Student: The target is the phage gp6-like head-tail connector protein from Sphingomonadaceae.

Target sequence: MSGASETRALEPGAPALTLDEARDWLRITTPHDDAVIAALVRAASDMCEAFIGQYLVERVCRSVVAADGRWQRLGAAPVRSITAAEAIARDGTASALTDDAFERDIAADGEGWVRFAGGAAVRLSVDYRAGLAVEASGLPEALRQGLLRFVAHLYGTRDGGESAPPAAVIALWRPWRRMRL

Starting binder: MEEILKFLKENGNKVFRVNVDGKEFFVILQPLISSDGKPFVKFAAISEDDDEVSPETKEKAVEKAIKKLKSL

Co-folded model of the target and the binder:
């Protein structure tokens, strides 16, 4: 299924919790499970980001949108800065745009918007940064608490134990959930 | 399942949004190591609106996520 925009993070972003924080929460004092715990921090971060529809720690993102003169929404949120754009012709030729060659806007709710039309361009490739915080320590405490609880759930069920995830996780994350249509 | 594990080791975790019985779920699939040292695929699912998910419904959500992964 082809969408109006294609969006990806160019890097996964820094972990939303440090290994020490996760260990302390789990009450683990040896390094034996460090690799597993780090993997679970990544999984919890990935799940949280999918659930809320927003990146946690800022990272560089790229969206490819239509170059049709209409405002196009960037796929990752919350957008913090829009740093570069290239116009892409139908034959794939990319031309860098100067800052004054395309229009951009970052709404108060963190939605990023761009607009361009010109020459032979059919697409616009946009580089930007998106994330709720510059670093993990700046994340809202409710999100961090949900992450810790989800890591503990994943750790406690890693050998096939089946239990419902803690209800508090969803409740802690829900206020940051972005509704998309 | 060994093919899925290899894919996830090469590509990282995958989170899928799936619908089961009118409810939306987010399912994560990740490569992990069990406490006895064996590699396996860990999954977890959450629903957007409650924690009252029957084991049967969770199992269906995971099955749909695996199907989506295989279609990649």
């Amino acid at each position: 299924m082809s969408g109006a925009s294609e969006t990806r993070a160019l890097e996964p972003g820094a972990p939303a919790l440090t290994l020490d924080e996760a260990r302390d929460w789990l009450r683990i004092t040896t390094p034996h499970d460090d690799a597993v715990i780090a993997a679970l921090v990544r999984a919890a971060s990935d799940m949280c980001e999918a659930f809320i529809g927003q990146y946690l720690v800022e990272r560089v993102c790229r969206s490819v949108v239509a170059a049709d003169g209409r405002w196009q929404r960037l796929g990752a949120a919350p957008v913090r800065s829009i740093t570069a754009a290239e116009a892409i012709a139908r034959d794939g030729t990319a031309s860098a745009l100067t800052d004054d060659a395309f229009e951009r806007d970052i709404a108060a709710d963190g939605e990023g918007w761009v607009r361009f039309a010109g020459g032979a361009a059919v697409r616009l490739s946009v580089d930007y940064r998106a994330g709720l915080a510059v670093e993990a320590s700046g994340l809202p405490e409710a999100l961090r608490q949900g992450l810790l609880r989800f890591v503990a759930h994943l750790y406690g069920t890693r050998d096939g134990g089946e239990s419902a995830p803690p209800a508090a996780v969803i409740a802690l994350w829900r206020p940051w959930r972005r509704m998309r249509l | 399942m060994e093919e899925i594990l290899k894919f996830l080791k090469e590509n990282g975790n995958k989170v899928f949004r799936v619908n089961v019985d009118g409810k939306e779920f987010f399912v994560i699939l990740q490569p992990l190591i069990s406490s006895d040292g064996k590699p396996f695929v860990k999954f977890a699912a959450i629903s957007e609106d409650d924690d009252e998910v029957s084991p049967e419904t969770k199992e269906k959500a995971v099955e749909k996520a695996i199907k989506k992964l295989k279609s990649l």

Tutor: Every structure and outcome here is a prediction, with no measured affinity behind it.

Student: What does K42L/K58N do? The binder's K42 packs against the target's L154 and hydrogen-bonds to T157, while K58 only grazes the target's E162 and S163.

Tutor: Predicted binding is greatly reduced. L42 still meets the target's L154 but cannot hydrogen-bond through its side chain, and N58 remains peripheral. Losing the bonds to T157 may be the cost, though the mutations are not tested separately.

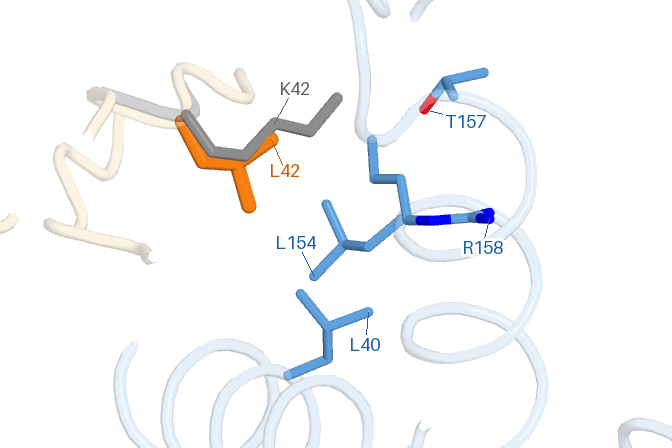
K42L near the target's L154 and T157, with the old side chain gray, the new one orange and target residues blue. Each close-up shows one of several predicted models, with close polar atoms joined by dashes; the description keeps to bonds found in a majority of the models.

Student: And I28F/D51E? I28, on the binder's second strand, rests against the target's helical A43 and M47. D51 has no steady contact.

Tutor: This variant is far inferior by the score, and it has no reliable docked position. An aromatic ring may be too bulky against that helix, but this is only an inference.

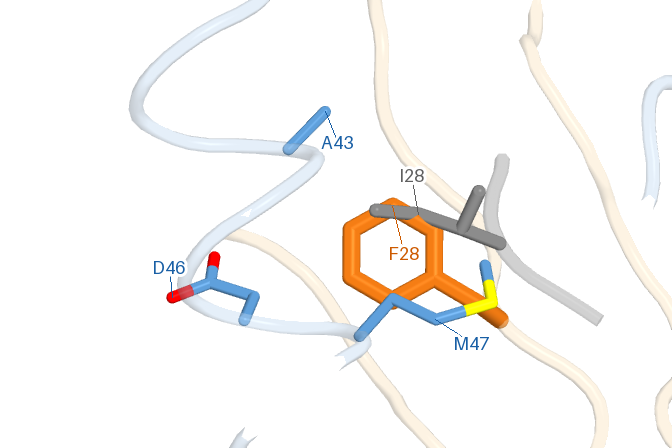
I28F beside the target's A43, D46 and M47.

Student: What about V27H/K42R? The binder's V27 just brushes the target's M47, and K42 bonds to the target's T157.

Tutor: The pair is predicted to be very harmful, leaving the binder's placement uncertain. Arginine keeps the charge, so either its larger tip fits poorly or H27 disturbs the strand.

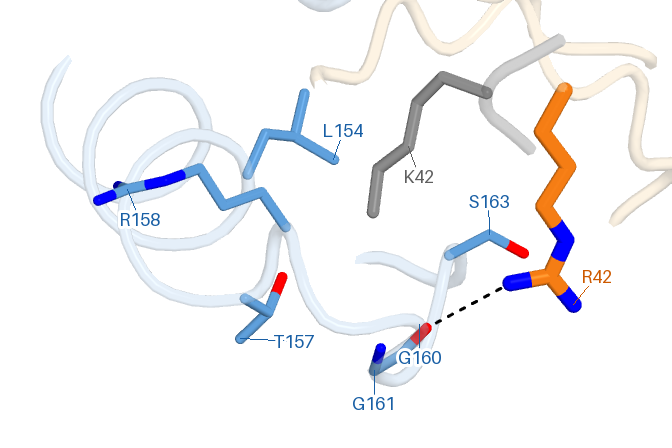
K42R among the target's L154, T157 and R158.

Student: In S35L/D51F, the binder's loop residue S35 hydrogen-bonds to the target's D159, and D51 has no regular partner. What happens?

Tutor: Predicted binding is sharply reduced, and no dependable complex emerges. Leucine lacks serine's hydroxyl, and phenylalanine may leave a greasy ring exposed. Either could be responsible.

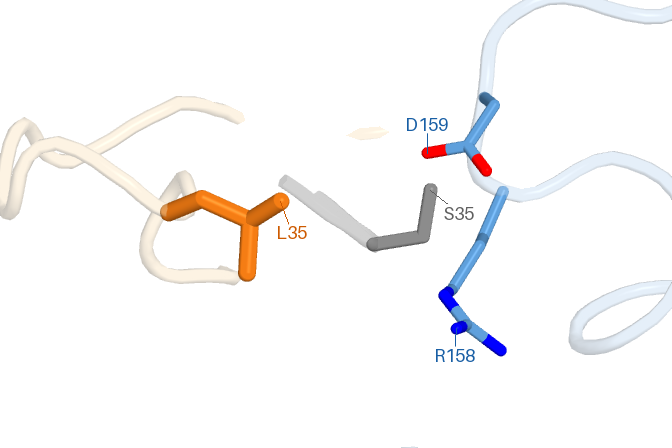
S35L near the target's R158 and D159, with the variant overlaid on the earlier design's pose.

Student: How does K42F/A44V fare? Both sit on the binder's third strand, K42 against the target's L154 and T157, and A44 lightly touching its M47, F150 and L154.

Tutor: It is much inferior by the score. F42 packs on the target's L40 and L154, and V44 on F150 and L154. The bonds to T157 vanish, however, as does the binder's L32 contact with L40. Extra hydrophobic contact apparently cannot replace what lysine provides.

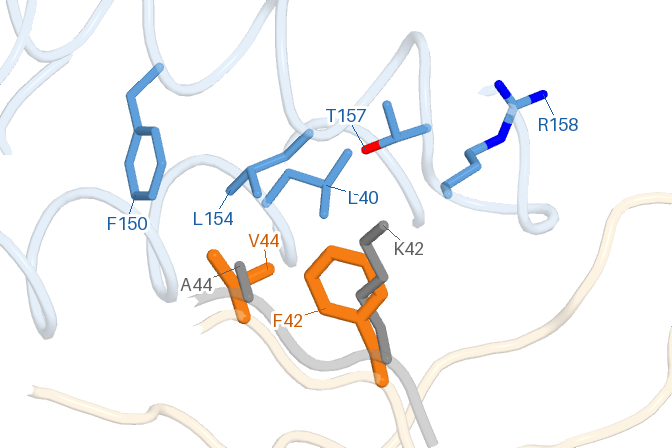
K42F/A44V with the target's L40, F150, L154 and T157.

Student: What of E48D/K58Y? The binder's E48 forms a salt bridge with the target's R177 and a backbone hydrogen bond to R174. K58 skims the target's E162 and S163.

Tutor: Predicted binding is improved, making this the best design so far. The shorter D48 forms salt bridges with both target arginines and packs on F51. Y58, on the binder's second helix, lies against the target's S163 and A164 and hydrogen-bonds to the S163 backbone. Better charge pairing and the ring's broad surface could both contribute.

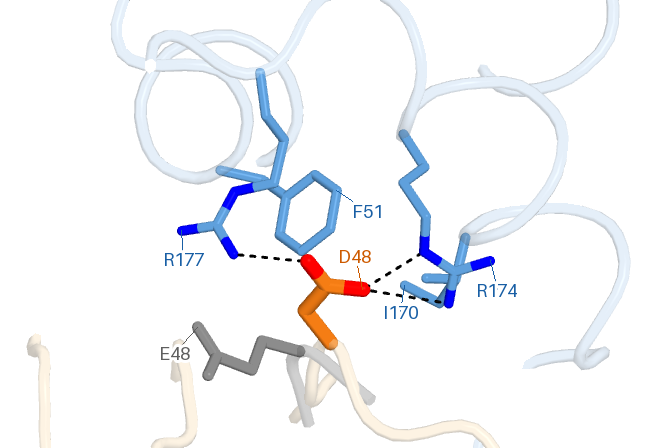
E48D with the target's F51, R174 and R177.

Student: Building on that, what does N13D/Q30N do? The binder's N13 hydrogen-bonds to the target's D46, and Q30 to the backbone of the target's A39.

Tutor: It is predicted to be harmful. Both hydrogen bonds disappear. D13 packs on the target's A43 and D46 but puts like charges together, and N30 seems too short to reach the A39 backbone.

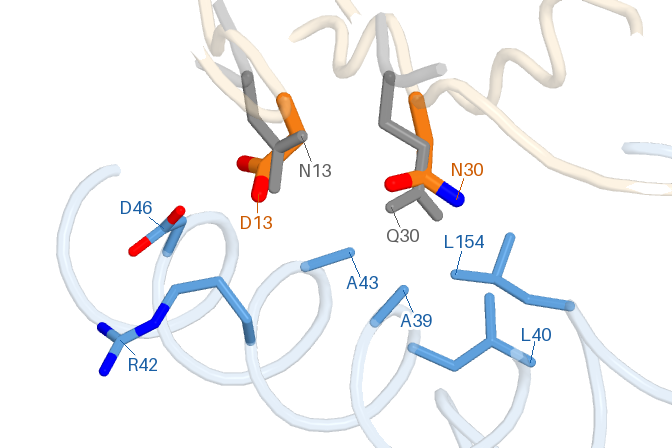
N13D/Q30N along the target's A39, A43 and D46.

Student: And V27P/L32F? The binder's V27 has only a glancing contact with the target's M47, while L32 packs on the target's V36 and L40.

Tutor: Predicted binding is heavily reduced, with no trustworthy pose. Proline removes a backbone hydrogen-bond donor and may disrupt the strand, and phenylalanine may not fit leucine's space.

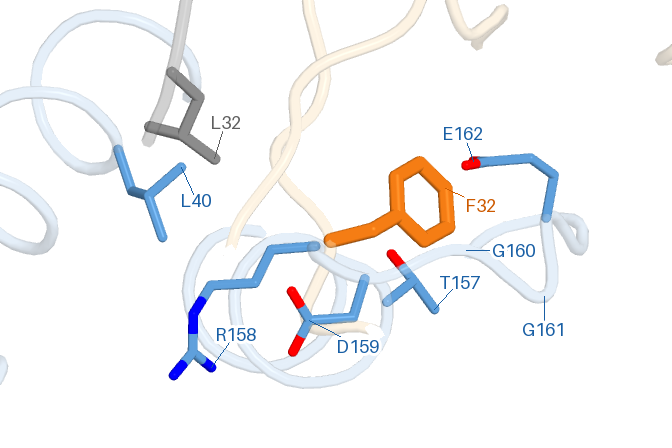
L32F near the target's L40, T157 and R158, with the variant overlaid on the earlier design's pose.

Student: What about Q30V/I46M? The binder's Q30 bonds to the target's A39 backbone, and I46 sits among the target's M47, F51, P165, I170 and W173.

Tutor: The variant is inferior by the score. V30 packs on the target's A43 but gives up the hydrogen bond. M46 keeps isoleucine's partners, though a flexible chain may fill this hydrophobic pocket less snugly than a branched one.

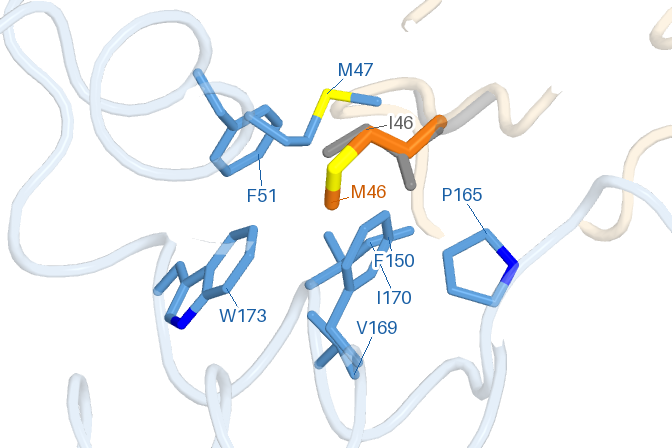
I46M among the target's M47, F51, P165, I170 and W173.

Student: In F43Y/I46T, the binder's F43 leans on the target's E162, and I46 occupies that pocket. How does it turn out?

Tutor: These mutations are predicted to be very harmful. T46 no longer packs on the target's F51 or W173, and Y43 scarcely reaches E162. Threonine is probably too small and polar for the pocket, although tyrosine may share the blame.

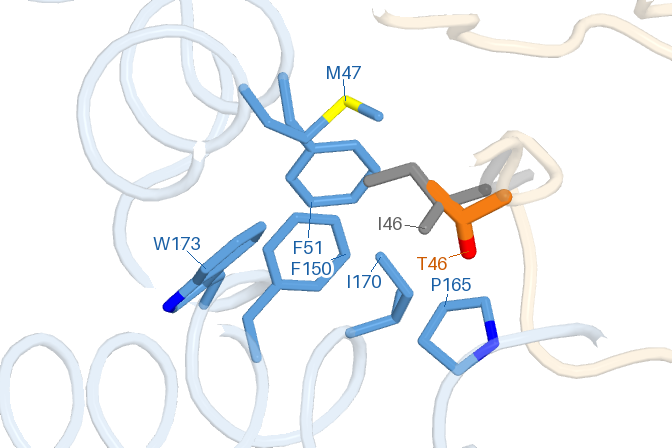
I46T with the target's M47, F51, I170 and W173.

Student: How about S34N/S47W? The binder's S34 grazes the target's D159, and S47, in a loop, brushes the target's F51 and I170.

Tutor: This pair is predicted to be helpful, and the variant becomes the best design so far. W47 packs on the target's A164, while N34 only skims R158 and D159. Tryptophan's added surface is a plausible reason, but its effect is not isolated.

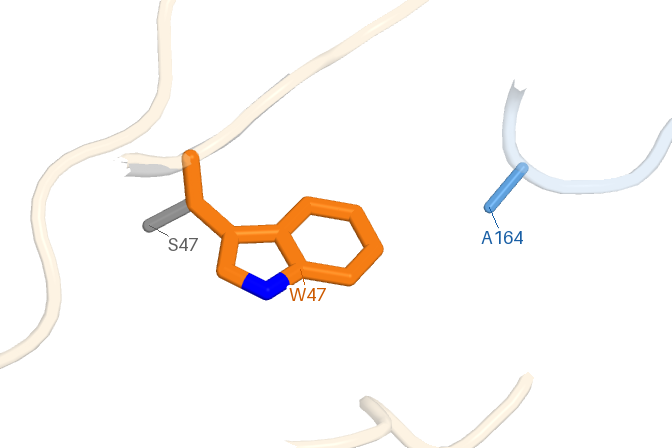
S47W beside the target's A164.

Student: From there, what does I33L/A44I do? The binder's I33 hardly touches the target's V36, and A44 now packs on the target's F150.

Tutor: Predicted binding is reduced. I44 adds contacts with the target's L154 and P165 and L33 stays marginal, while the binder's L32 loses the target's V36. As with valine earlier, extra bulk at 44 may shift the sheet.

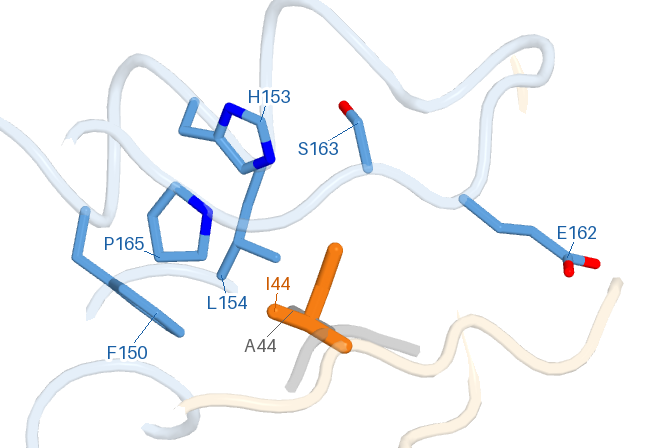
A44I near the target's F150, L154 and P165.

Student: And L32E/K42P? The binder's L32 covers the target's V36 and L40. K42 packs on the target's L154 and T157, hydrogen-bonds to T157 and now forms a salt bridge with E162.

Tutor: By the score it is far inferior, and its docking is uncertain. Glutamate would bring charge to a hydrophobic patch, while proline would remove lysine's polar contacts and could distort the strand.

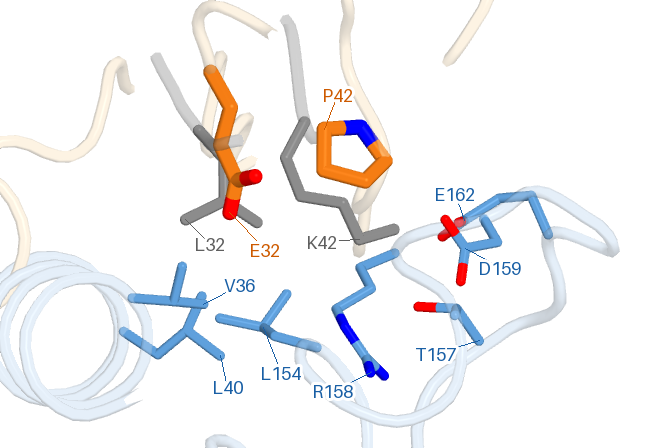
L32E/K42P near the target's V36, L40, T157 and E162, with the variant overlaid on the earlier design's pose.

Student: What happens with F43L/I46M? The binder's F43 rests on the target's E162, and I46 fills the pocket around the target's M47, F51 and P165.

Tutor: The combination is predicted to be harmful. L43 has no steady contact, and M46 loses the target's P165. Both variants carrying M46 fall behind, which suggests isoleucine fits better, though each has another mutation.

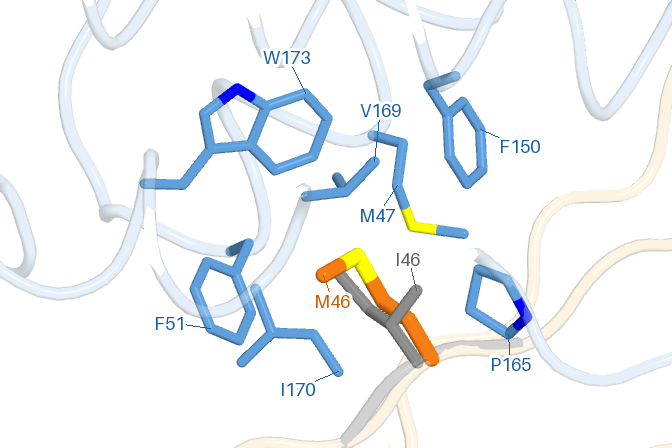
I46M with the target's F51, P165, I170 and W173.

Student: What about I28M/L32P? The binder's I28 lies against the target's A43 and M47, and L32 against its V36 and L40.

Tutor: Predicted binding is greatly reduced. M28 extends to the target's F150 and L154, but P32 has no lasting contact. The binder also loses Q30's hydrogen bond to the target's A39 and S35's backbone bond to D159, so proline may be deforming this stretch.

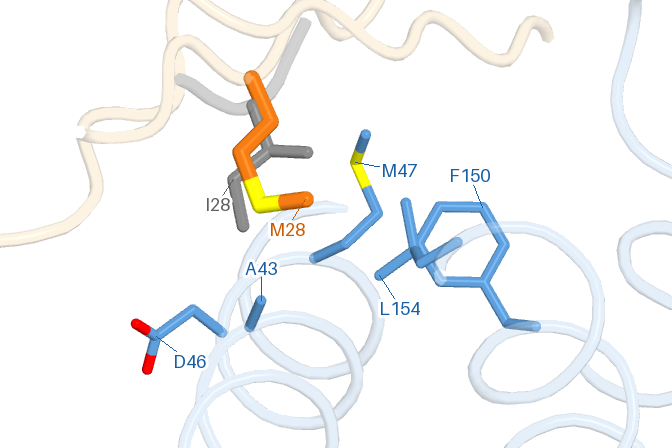
I28M among the target's A43, M47, F150 and L154.

Student: Which design is best overall?

Tutor: The one carrying S34N/S47W/E48D/K58Y. It is far superior to the start by the score, and its interface is confidently predicted.

Final binder: MEEILKFLKENGNKVFRVNVDGKEFFVILQPLINSDGKPFVKFAAIWDDDDEVSPETYEKAVEKAIKKLKSL

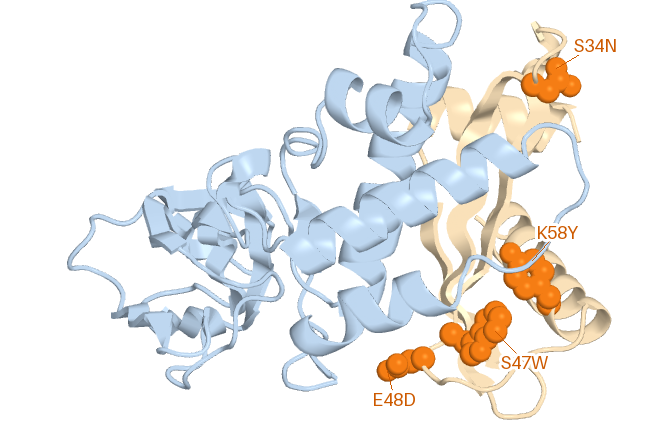
The whole final complex, with the target pale blue, the binder pale orange and side chains that differ from the start as orange spheres.

Student: So what does this target want from a binder?

Tutor: The predictions favor a hydrophobic sheet face bordered by polar contacts, although paired mutations make each preference tentative. At the center, the binder's I46 fills the pocket of the target's M47, F51, P165, I170 and W173, with a small A44 against F150. The binder's V15, F26, I28 and L32 cover the target's helical surface from V36 to F51.

Around these, the predictions favor hydrogen-bonding side chains at the binder's N13, Q30 and S35, facing the target's D46, A39 backbone and D159. The binder's K42 serves the target's L154, T157 and E162, and every variant replacing it does much worse, even with arginine. The binder's acidic E24, D48 and D50 pair with the target's R174 and R177, while its aromatic F43, W47 and Y58 lie along the target's loop from E162 to A164.

In the binder, the predictions argue against strand prolines, extra bulk at 28, 32 or 44, charge at 32, a small polar or flexible residue at 46, and an acid facing the target's D46. More contact seems a poor trade when it displaces hydrogen bonds or packing already in place.